# A nanobody against a bacterial zinc-binding protein

A valine in a loop rich in proline and alanine is the landmark of this site on a bacterial zinc-binding domain-containing protein. The nanobody's starting pose surrounds it and extends across neighbouring strands. Every structure and binding effect described here is computed, not measured.

Target sequence: MAIYRDGLKIPTQIWEAAAMHQVVMVACNATGCRNRAVFDPHGLWGVFWKRGWDDSFGAAARRFYCRPCSSAAQRRVKRASMTALPVAAPVTHRLPAPDERAWKRFLERHRG

Starting nanobody: EVQLVESGGGLVQAGGSLRLSCVASGITRPPLVMAWYRQPPGNERDWVATIVGHWPYYADSVKGRFTVSRDNAKNTLYLQMNSLEPEDTATYYCWDHDNLIWGQGTLVTVSS

Predicted complex (target, then binder):
Amino acid sequence: MAIYRDGLKIPTQIWEAAAMHQVVMVACNATGCRNRAVFDPHGLWGVFWKRGWDDSFGAAARRFYCRPCSSAAQRRVKRASMTALPVAAPVTHRLPAPDERAWKRFLERHRG
Amino acid sequence: EVQLVESGGGLVQAGGSLRLSCVASGITRPPLVMAWYRQPPGNERDWVATIVGHWPYYADSVKGRFTVSRDNAKNTLYLQMNSLEPEDTATYYCWDHDNLIWGQGTLVTVSS
């Protein structure tokens, strides 16, 4: 469920970011790493929806590993965090468009 | 634990300049996303500027007059405000998007 901070509504799930039209950034928190990905929120929702994955930012972040760090360490490095950006930062990673009918039905059931 | 303290506000005549500072304490790494918001008297908080790493984004109303920047060695976010107008009068708040915290605010009053 979204968090409210003195008039700011902050999404905590991918579908909330999509409903608010905010891009989703996944960032590697490994020391010294600058690896970042910015996703279209509707496409990212679609990936998680098709798989039945928990789309909360905490759970969703655990699906990502950092390729540069993993290559350097010779193991999967999973230090990702996920957040919605309230600014129109450019998307860096393209995903397939979601099923628009599925999205609209989902939003109707979850939007009060 | 994490605290943000703004400073640099005050009374200035229209056309003048001010530089606001926001010092973060209790952090373990520089926040990736930080922002400035302002709250005019009797109104809601309005977005002013956001910095993602070192890439700035601005509200249309301040573009070309305000510059957001940061100094990670000092854990400090800056807002340089030039060509100030009476409608810039507000309490200015620093926002740490990574840690989801506000500063206490600093009052800027622009007189004719």
């Amino acid at each position: 469920m979204a968090i409210y901070r003195d008039g700011l509504k902050i999404p905590t799930q991918i579908w909330e970011a999509a409903a608010m039209h905010q891009v989703v950034m996944v960032a590697c928190n490994a020391t010294g790493c600058r690896n970042r990905a910015v996703f279209d929120p509707h496409g990212l929702w679609g990936v998680f929806w098709k798989r039945g994955w928990d789309d909360s930012f905490g759970a969703a972040a655990r699906r990502f590993y950092c390729r540069p760090c993993s290559s350097a360490a010779q193991r999967r490095v999973k230090r990702a965090s996920m957040t919605a950006l309230p600014v129109a930062a450019p998307v860096t990673h393209r995903l397939p468009a979601p099923d628009e009918r599925a999205w609209k039905r989902f939003l109707e059931r979850h939007r009060g | 634990e994490v605290q943000l303290v703004e400073s640099g506000g005050g009374l200035v005549q229209a056309g003048g300049s001010l530089r606001l500072s926001c010092v973060a304490s209790g952090i373990t790494r520089p926040p990736l996303v930080m922002a400035w918001y302002r709250q005019p008297p009797g109104n809601e908080r309005d977005w002013v500027a956001t910095i993602v790493g070192h890439w700035p984004y601005y509200a249309d109303s301040v573009k070309g007059r305000f510059t957001v920047s940061r100094d990670n060695a000092k854990n400090t976010l800056y807002l340089q405000m030039n060509s100030l107008e009476p409608e810039d009068t507000a309490t200015y708040y620093c926002w740490d998007h990574d840690n989801l915290i506000w500063g206490q605010g600093t009052l800027v009053t622009v007189s004719s």

Numbering runs sequentially along each chain, without an antibody scheme. The binder's Trp47, Thr50 and Tyr57 meet that valine, target Val87, while its Tyr37, Trp95, Leu100 and Trp102 cover the target stretch from Arg5 to Ile10. Each candidate is made from, and compared with, the working design, the best so far. Mutations always name binder residues.

## Across the three binding loops

With Leu32→Asp, Tyr57→His and Trp95→Tyr, predicted association with the target deteriorates sharply. No reliable pose emerges. The original side chains rest against target Met25 and Arg36, Val87 and Ala89, and Arg5, Leu8 and Ile10, respectively. Nonpolar contact is probably lost, but no single mutation can be blamed.

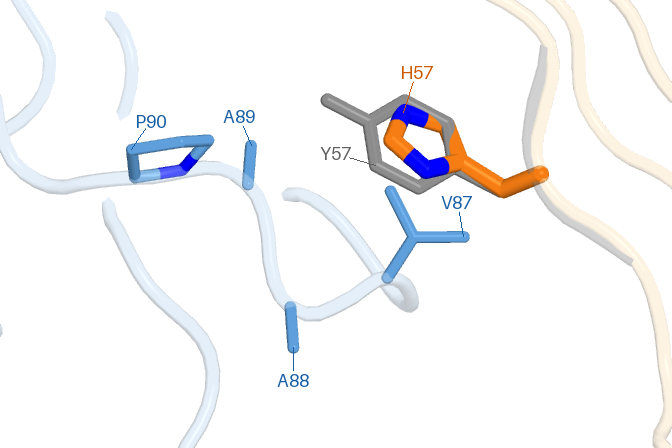
Tyr57→His overlaid on the earlier pose near target Val87 and Ala89, with the old side chain gray, the new one orange and target residues blue. Only one of the repeated predictions is pictured each time, with dashes for its possible hydrogen bonds; the discussion ignores those that don't recur across predictions.

The Arg29→Tyr candidate's engagement with the target is expected to fade. In CDR1, the arginine lies along target Asn29 and hydrogen-bonds to its backbone. Tyrosine only grazes Asn29 and Thr31, perhaps because a rigid ring cannot follow arginine's flexible reach.

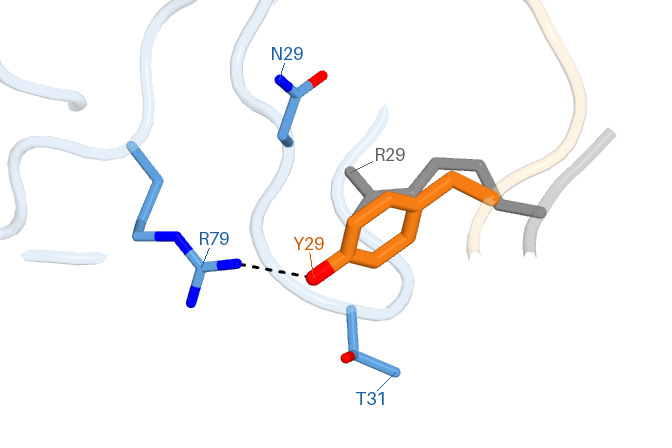
Arg29→Tyr beside target Asn29, Thr31 and Arg79.

Predicted affinity following His54→Asp decreases. This CDR2 histidine has no lasting target contact, and aspartate merely brushes target Arg34. Elsewhere, binder Arg45, Trp55 and Leu100 gain contacts, while Thr50, Trp95 and His97 lose theirs with target Val87, Leu8 and Pro86. The new charge seems to shift the pose without securing a salt bridge.

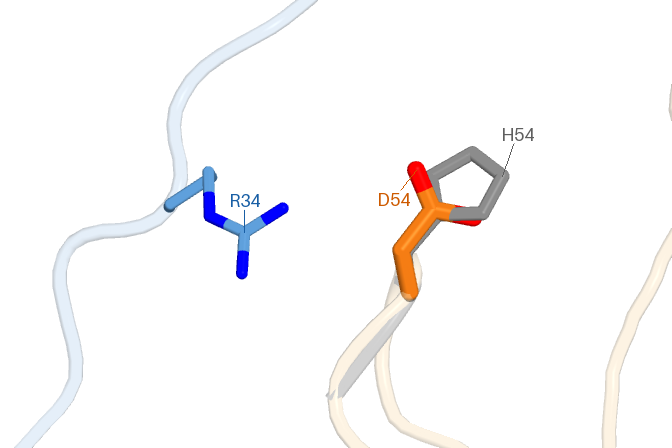
His54→Asp near target Arg34, with the old binder overlaid on the new pose.

With Leu32→Tyr, Trp95→Val and His97→Phe, modelled association deteriorates severely. The binder finds no convincing placement. Besides altering the leucine and tryptophan contacts, this candidate replaces a CDR3 histidine that touches target Pro86 and hydrogen-bonds to the Ala84 backbone. A phenylalanine side chain cannot make that bond, though its share of the loss is unknown.

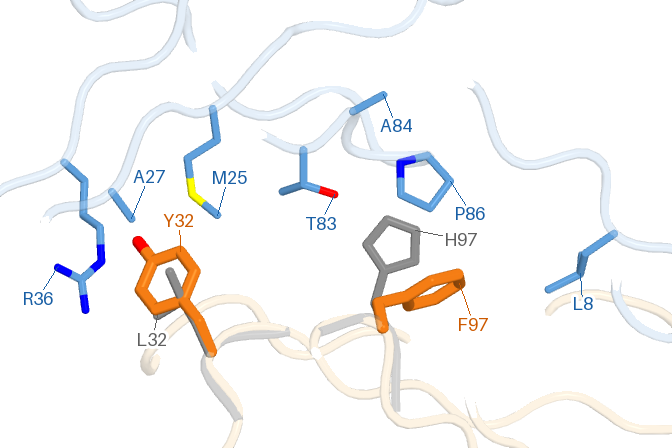
Leu32→Tyr and His97→Phe overlaid on the earlier pose, near target Met25, Arg36, Ala84 and Pro86.

## CDR2 and the target's arginine pair

The candidate carrying Val52→Ile, Gly53→Asp and His54→Asp is predicted to engage the target more strongly. It becomes the working design. Valine only skims target Met25 and Val87, whereas the larger isoleucine settles against Met25 and Leu85. Positions 53 and 54, previously without stable contacts, now form salt bridges with target Arg36 and Arg34, respectively.

Nonpolar filling beside complementary charge is a plausible explanation, although the credit cannot be divided. His54→Asp was unfavorable alone, so its effect appears to depend on its neighbours, or to be outweighed by them.

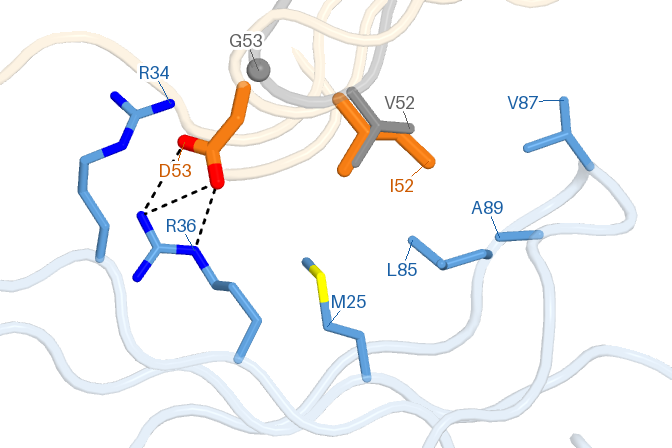
Val52→Ile and Gly53→Asp among target Met25, Arg34, Arg36 and Leu85.

## CDR3 and the target's N-terminal strands

Computed affinity following Leu100→Asn falls steeply. In the working design, leucine touches target Ile10 and its backbone hydrogen-bonds to Arg5. The asparagine variant has no dependable pose. Asparagine retains the backbone groups, so the likelier problem is a polar amide facing a hydrocarbon side chain.

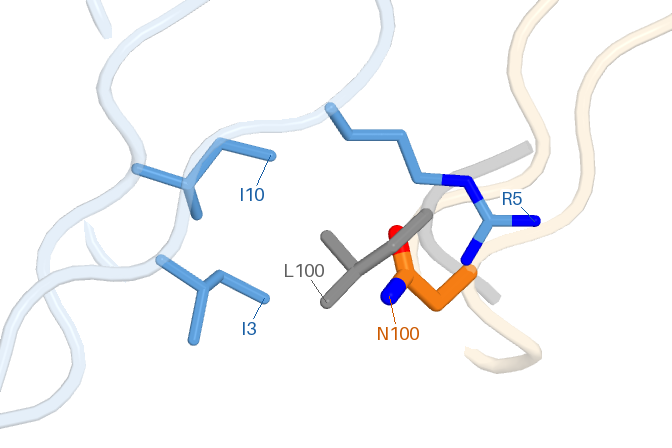
Leu100→Asn beside target Ile3, Arg5 and Ile10.

With Trp95→Val alone, predicted association deteriorates greatly. No credible complex is found. The broad indole spans target Arg5, Leu8 and Ile10, an area valine is presumably too small to cover. This mutation could by itself account for the loss in the earlier combination containing it.

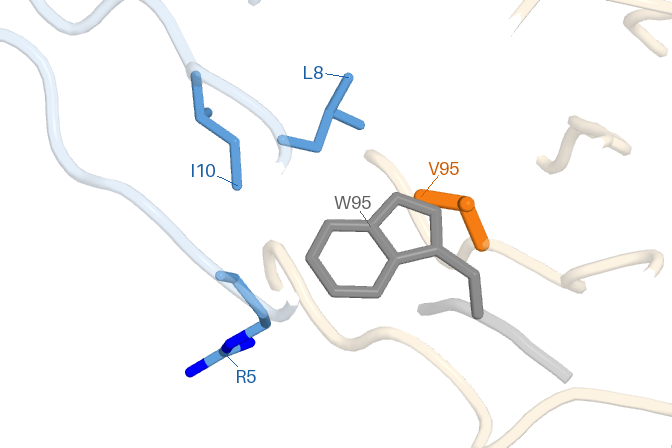
Trp95→Val beside target Arg5, Leu8 and Ile10.

## The Leu85–Pro90 loop and the Ile10 patch

The Val33→Leu, Thr50→Ile and Tyr57→Glu candidate's modelled engagement fades markedly. Position 33 loses its light touch on target Met25 and Leu85, and position 50 moves from Val87 to Pro86. Where tyrosine lay against Val87 and Ala89, glutamate just reaches Pro90. Binder Asp53 gains a salt bridge to target Arg34, but Arg29 and Leu32 part from Asn29 and Arg36. The extra charge pair apparently cannot offset the disturbed packing.

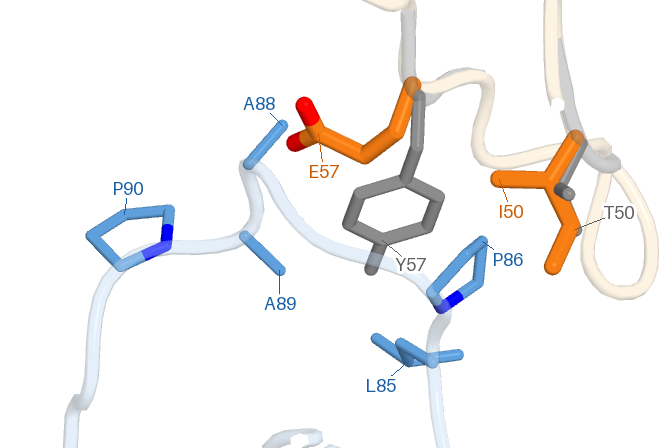
Tyr57→Glu and Thr50→Ile near target Pro86, Ala89 and Pro90, with the old binder overlaid on the new pose.

Expected affinity following Leu100→Gln drops heavily. As with asparagine, the pose becomes uncertain. A longer amide does not stand in for leucine against target Ile10, which suggests that polarity is the obstacle more than reach.

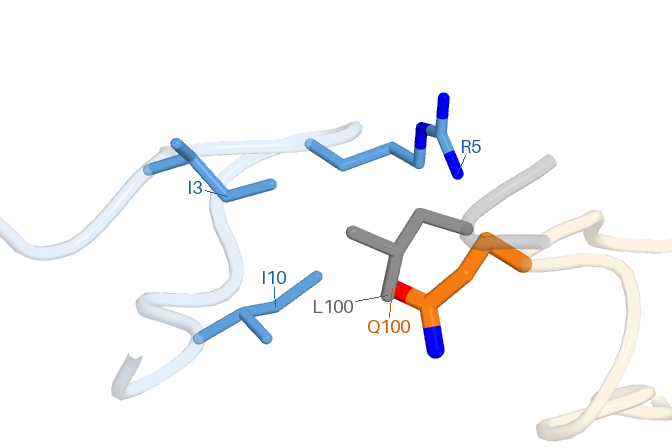
Leu100→Gln beside target Ile3, Arg5 and Ile10.

## In and around CDR2

With Ile52→Met, computed association weakens. Both side chains contact target Met25 and Leu85, so the contacts do not explain the difference. Methionine's greater flexibility may make it costlier to hold in place.

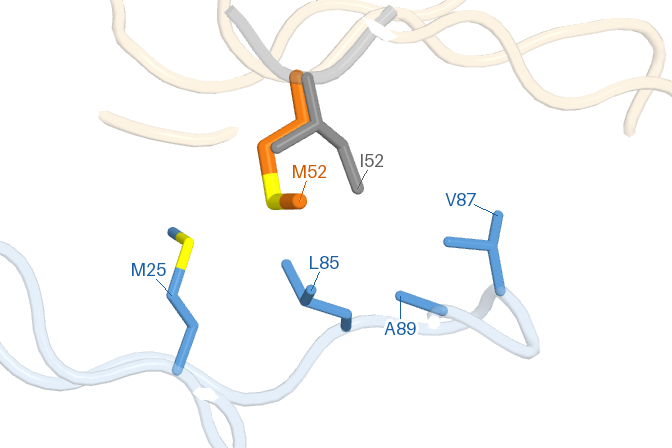
Ile52→Met near target Met25, Leu85 and Val87.

The Val33→Ala, Asp53→Tyr and Leu100→Val candidate is predicted to engage the target far less well. Its placement is unresolved. The mutations remove the charge paired with target Arg36 and shorten the side chains facing Met25, Leu85 and Ile10. Any of these could contribute.

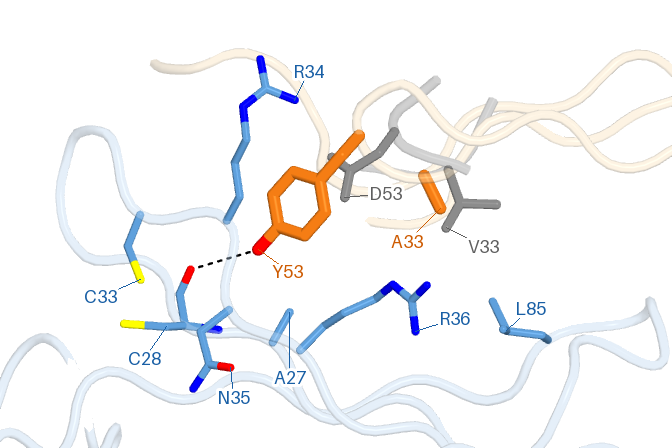
Asp53→Tyr and Val33→Ala near target Arg34, Arg36 and Leu85.

Predicted affinity following Trp55→Ser increases. This candidate becomes the working design. Neither residue holds a steady target contact, and binder Leu32 loses its contact with target Arg36 while His97 loses a hydrogen bond to Thr83. The gain is therefore not evident from the contacts. A small polar residue might let CDR2 adopt a more suitable shape.

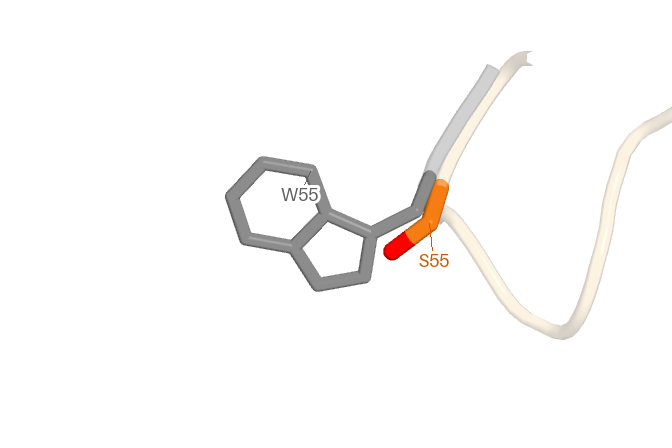
Trp55→Ser, with no target residue close enough to be drawn.

With Tyr57→Gly, modelled association deteriorates sharply. The ring's contacts with target Val87 and Ala89 give way to a faint touch on Ala88. Binder Thr50 also leaves Val87, His97 leaves Pro86, and Asp53 loses its bridge to Arg36. New contacts from binder Val33 to Leu85 and His97 to Thr83 do not compensate. The tyrosine seems to steady the pose well beyond its own neighbours.

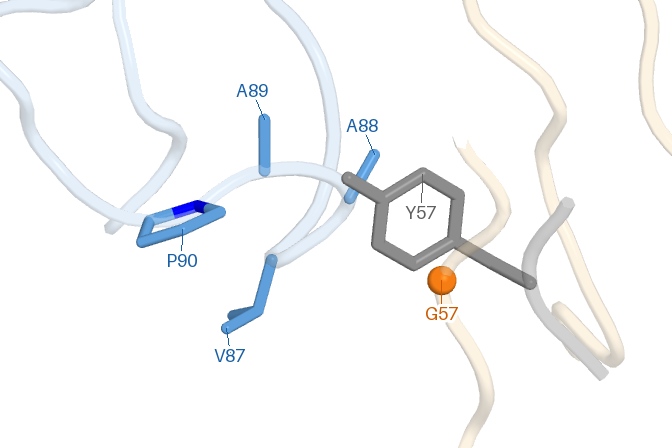
Tyr57→Gly beside target Val87, Ala88, Ala89 and Pro90.

## The Met25 and Ile10 surfaces

The Leu32→Thr, Val33→Trp and Ile52→Leu candidate's engagement is expected to fade severely. No trustworthy pose remains. All the original residues meet target Met25, though valine does so only lightly. Tryptophan may crowd this area while the other mutations reshape its nonpolar cover, but their effects cannot be separated.

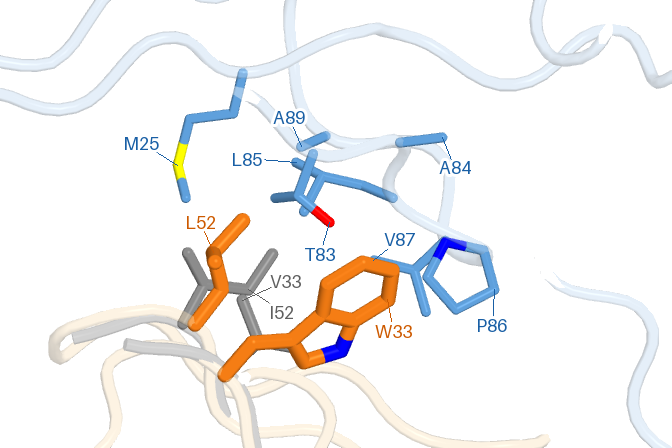
Ile52→Leu and Val33→Trp overlaid on the earlier pose, near target Met25, Leu85 and Val87.

Computed affinity following Ile52→Phe, Asp53→Gly and Leu100→Gly decreases greatly. The complex cannot be modelled with confidence. A bulky ring replaces the isoleucine at target Met25 and Leu85, the aspartate now bridging both Arg34 and Arg36 disappears, and Ile10 loses its leucine partner. Each is a plausible cause.

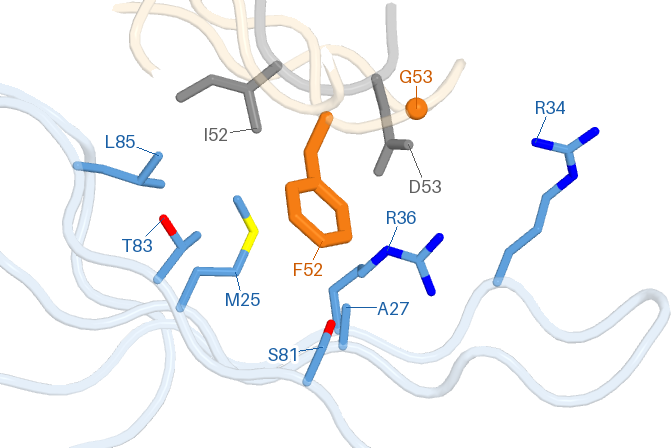
Ile52→Phe and Asp53→Gly near target Met25, Arg34, Arg36 and Leu85.

With Leu100→Ile, predicted association holds about steady. Isoleucine keeps the contact with target Ile10 and adds Ile3 and Arg5, while binder His97 also reaches Ile10. Unlike the amides, a hydrocarbon of leucine's size seems to be tolerated. The added contacts bring no clear gain, and the working design keeps leucine.

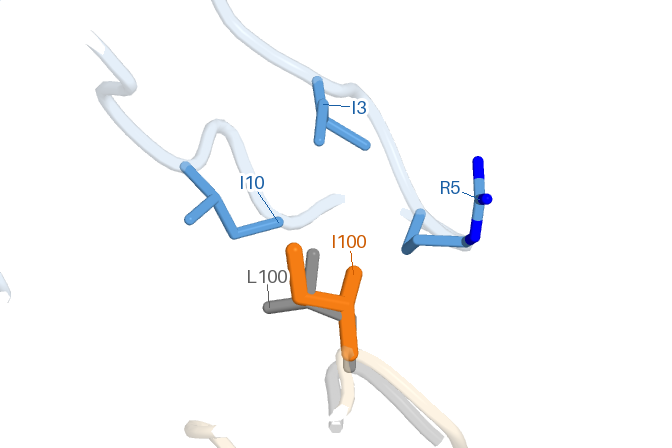
Leu100→Ile beside target Ile3, Arg5 and Ile10.

## The whole interface

The best design overall carries Val52→Ile, Gly53→Asp, His54→Asp and Trp55→Ser. It is predicted to bind much better than the starting nanobody, with a confidently modelled interface.

Final nanobody: EVQLVESGGGLVQAGGSLRLSCVASGITRPPLVMAWYRQPPGNERDWVATIIDDSPYYADSVKGRFTVSRDNAKNTLYLQMNSLEPEDTATYYCWDHDNLIWGQGTLVTVSS

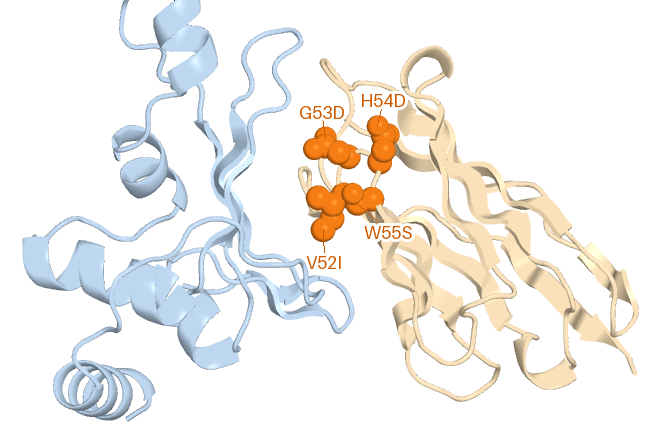
The final complex, with the target pale blue, the binder pale orange and side chains that differ from the start as orange spheres.

The predictions favor broad nonpolar coverage of this target. At its N-terminal strands, that means the binder's large aromatic Trp95 across Arg5, Leu8 and Ile10, and leucine or isoleucine at position 100. At Val87 and Ala89, it means the ring of binder Tyr57. Binder Tyr37, Trp47 and Trp102 also line these surfaces but are untested, while Thr50 and His97 are changed only in combinations.

In CDR2, the predictions favor Ile52 against target Met25 and Leu85 together with Asp53 and Asp54 facing Arg34 and Arg36, and serine over tryptophan at 55. In CDR1, they prefer arginine to tyrosine at 29. They argue against amides at 100, small residues at 57 or 95, methionine at 52, and introducing Asp54 without its accompanying changes.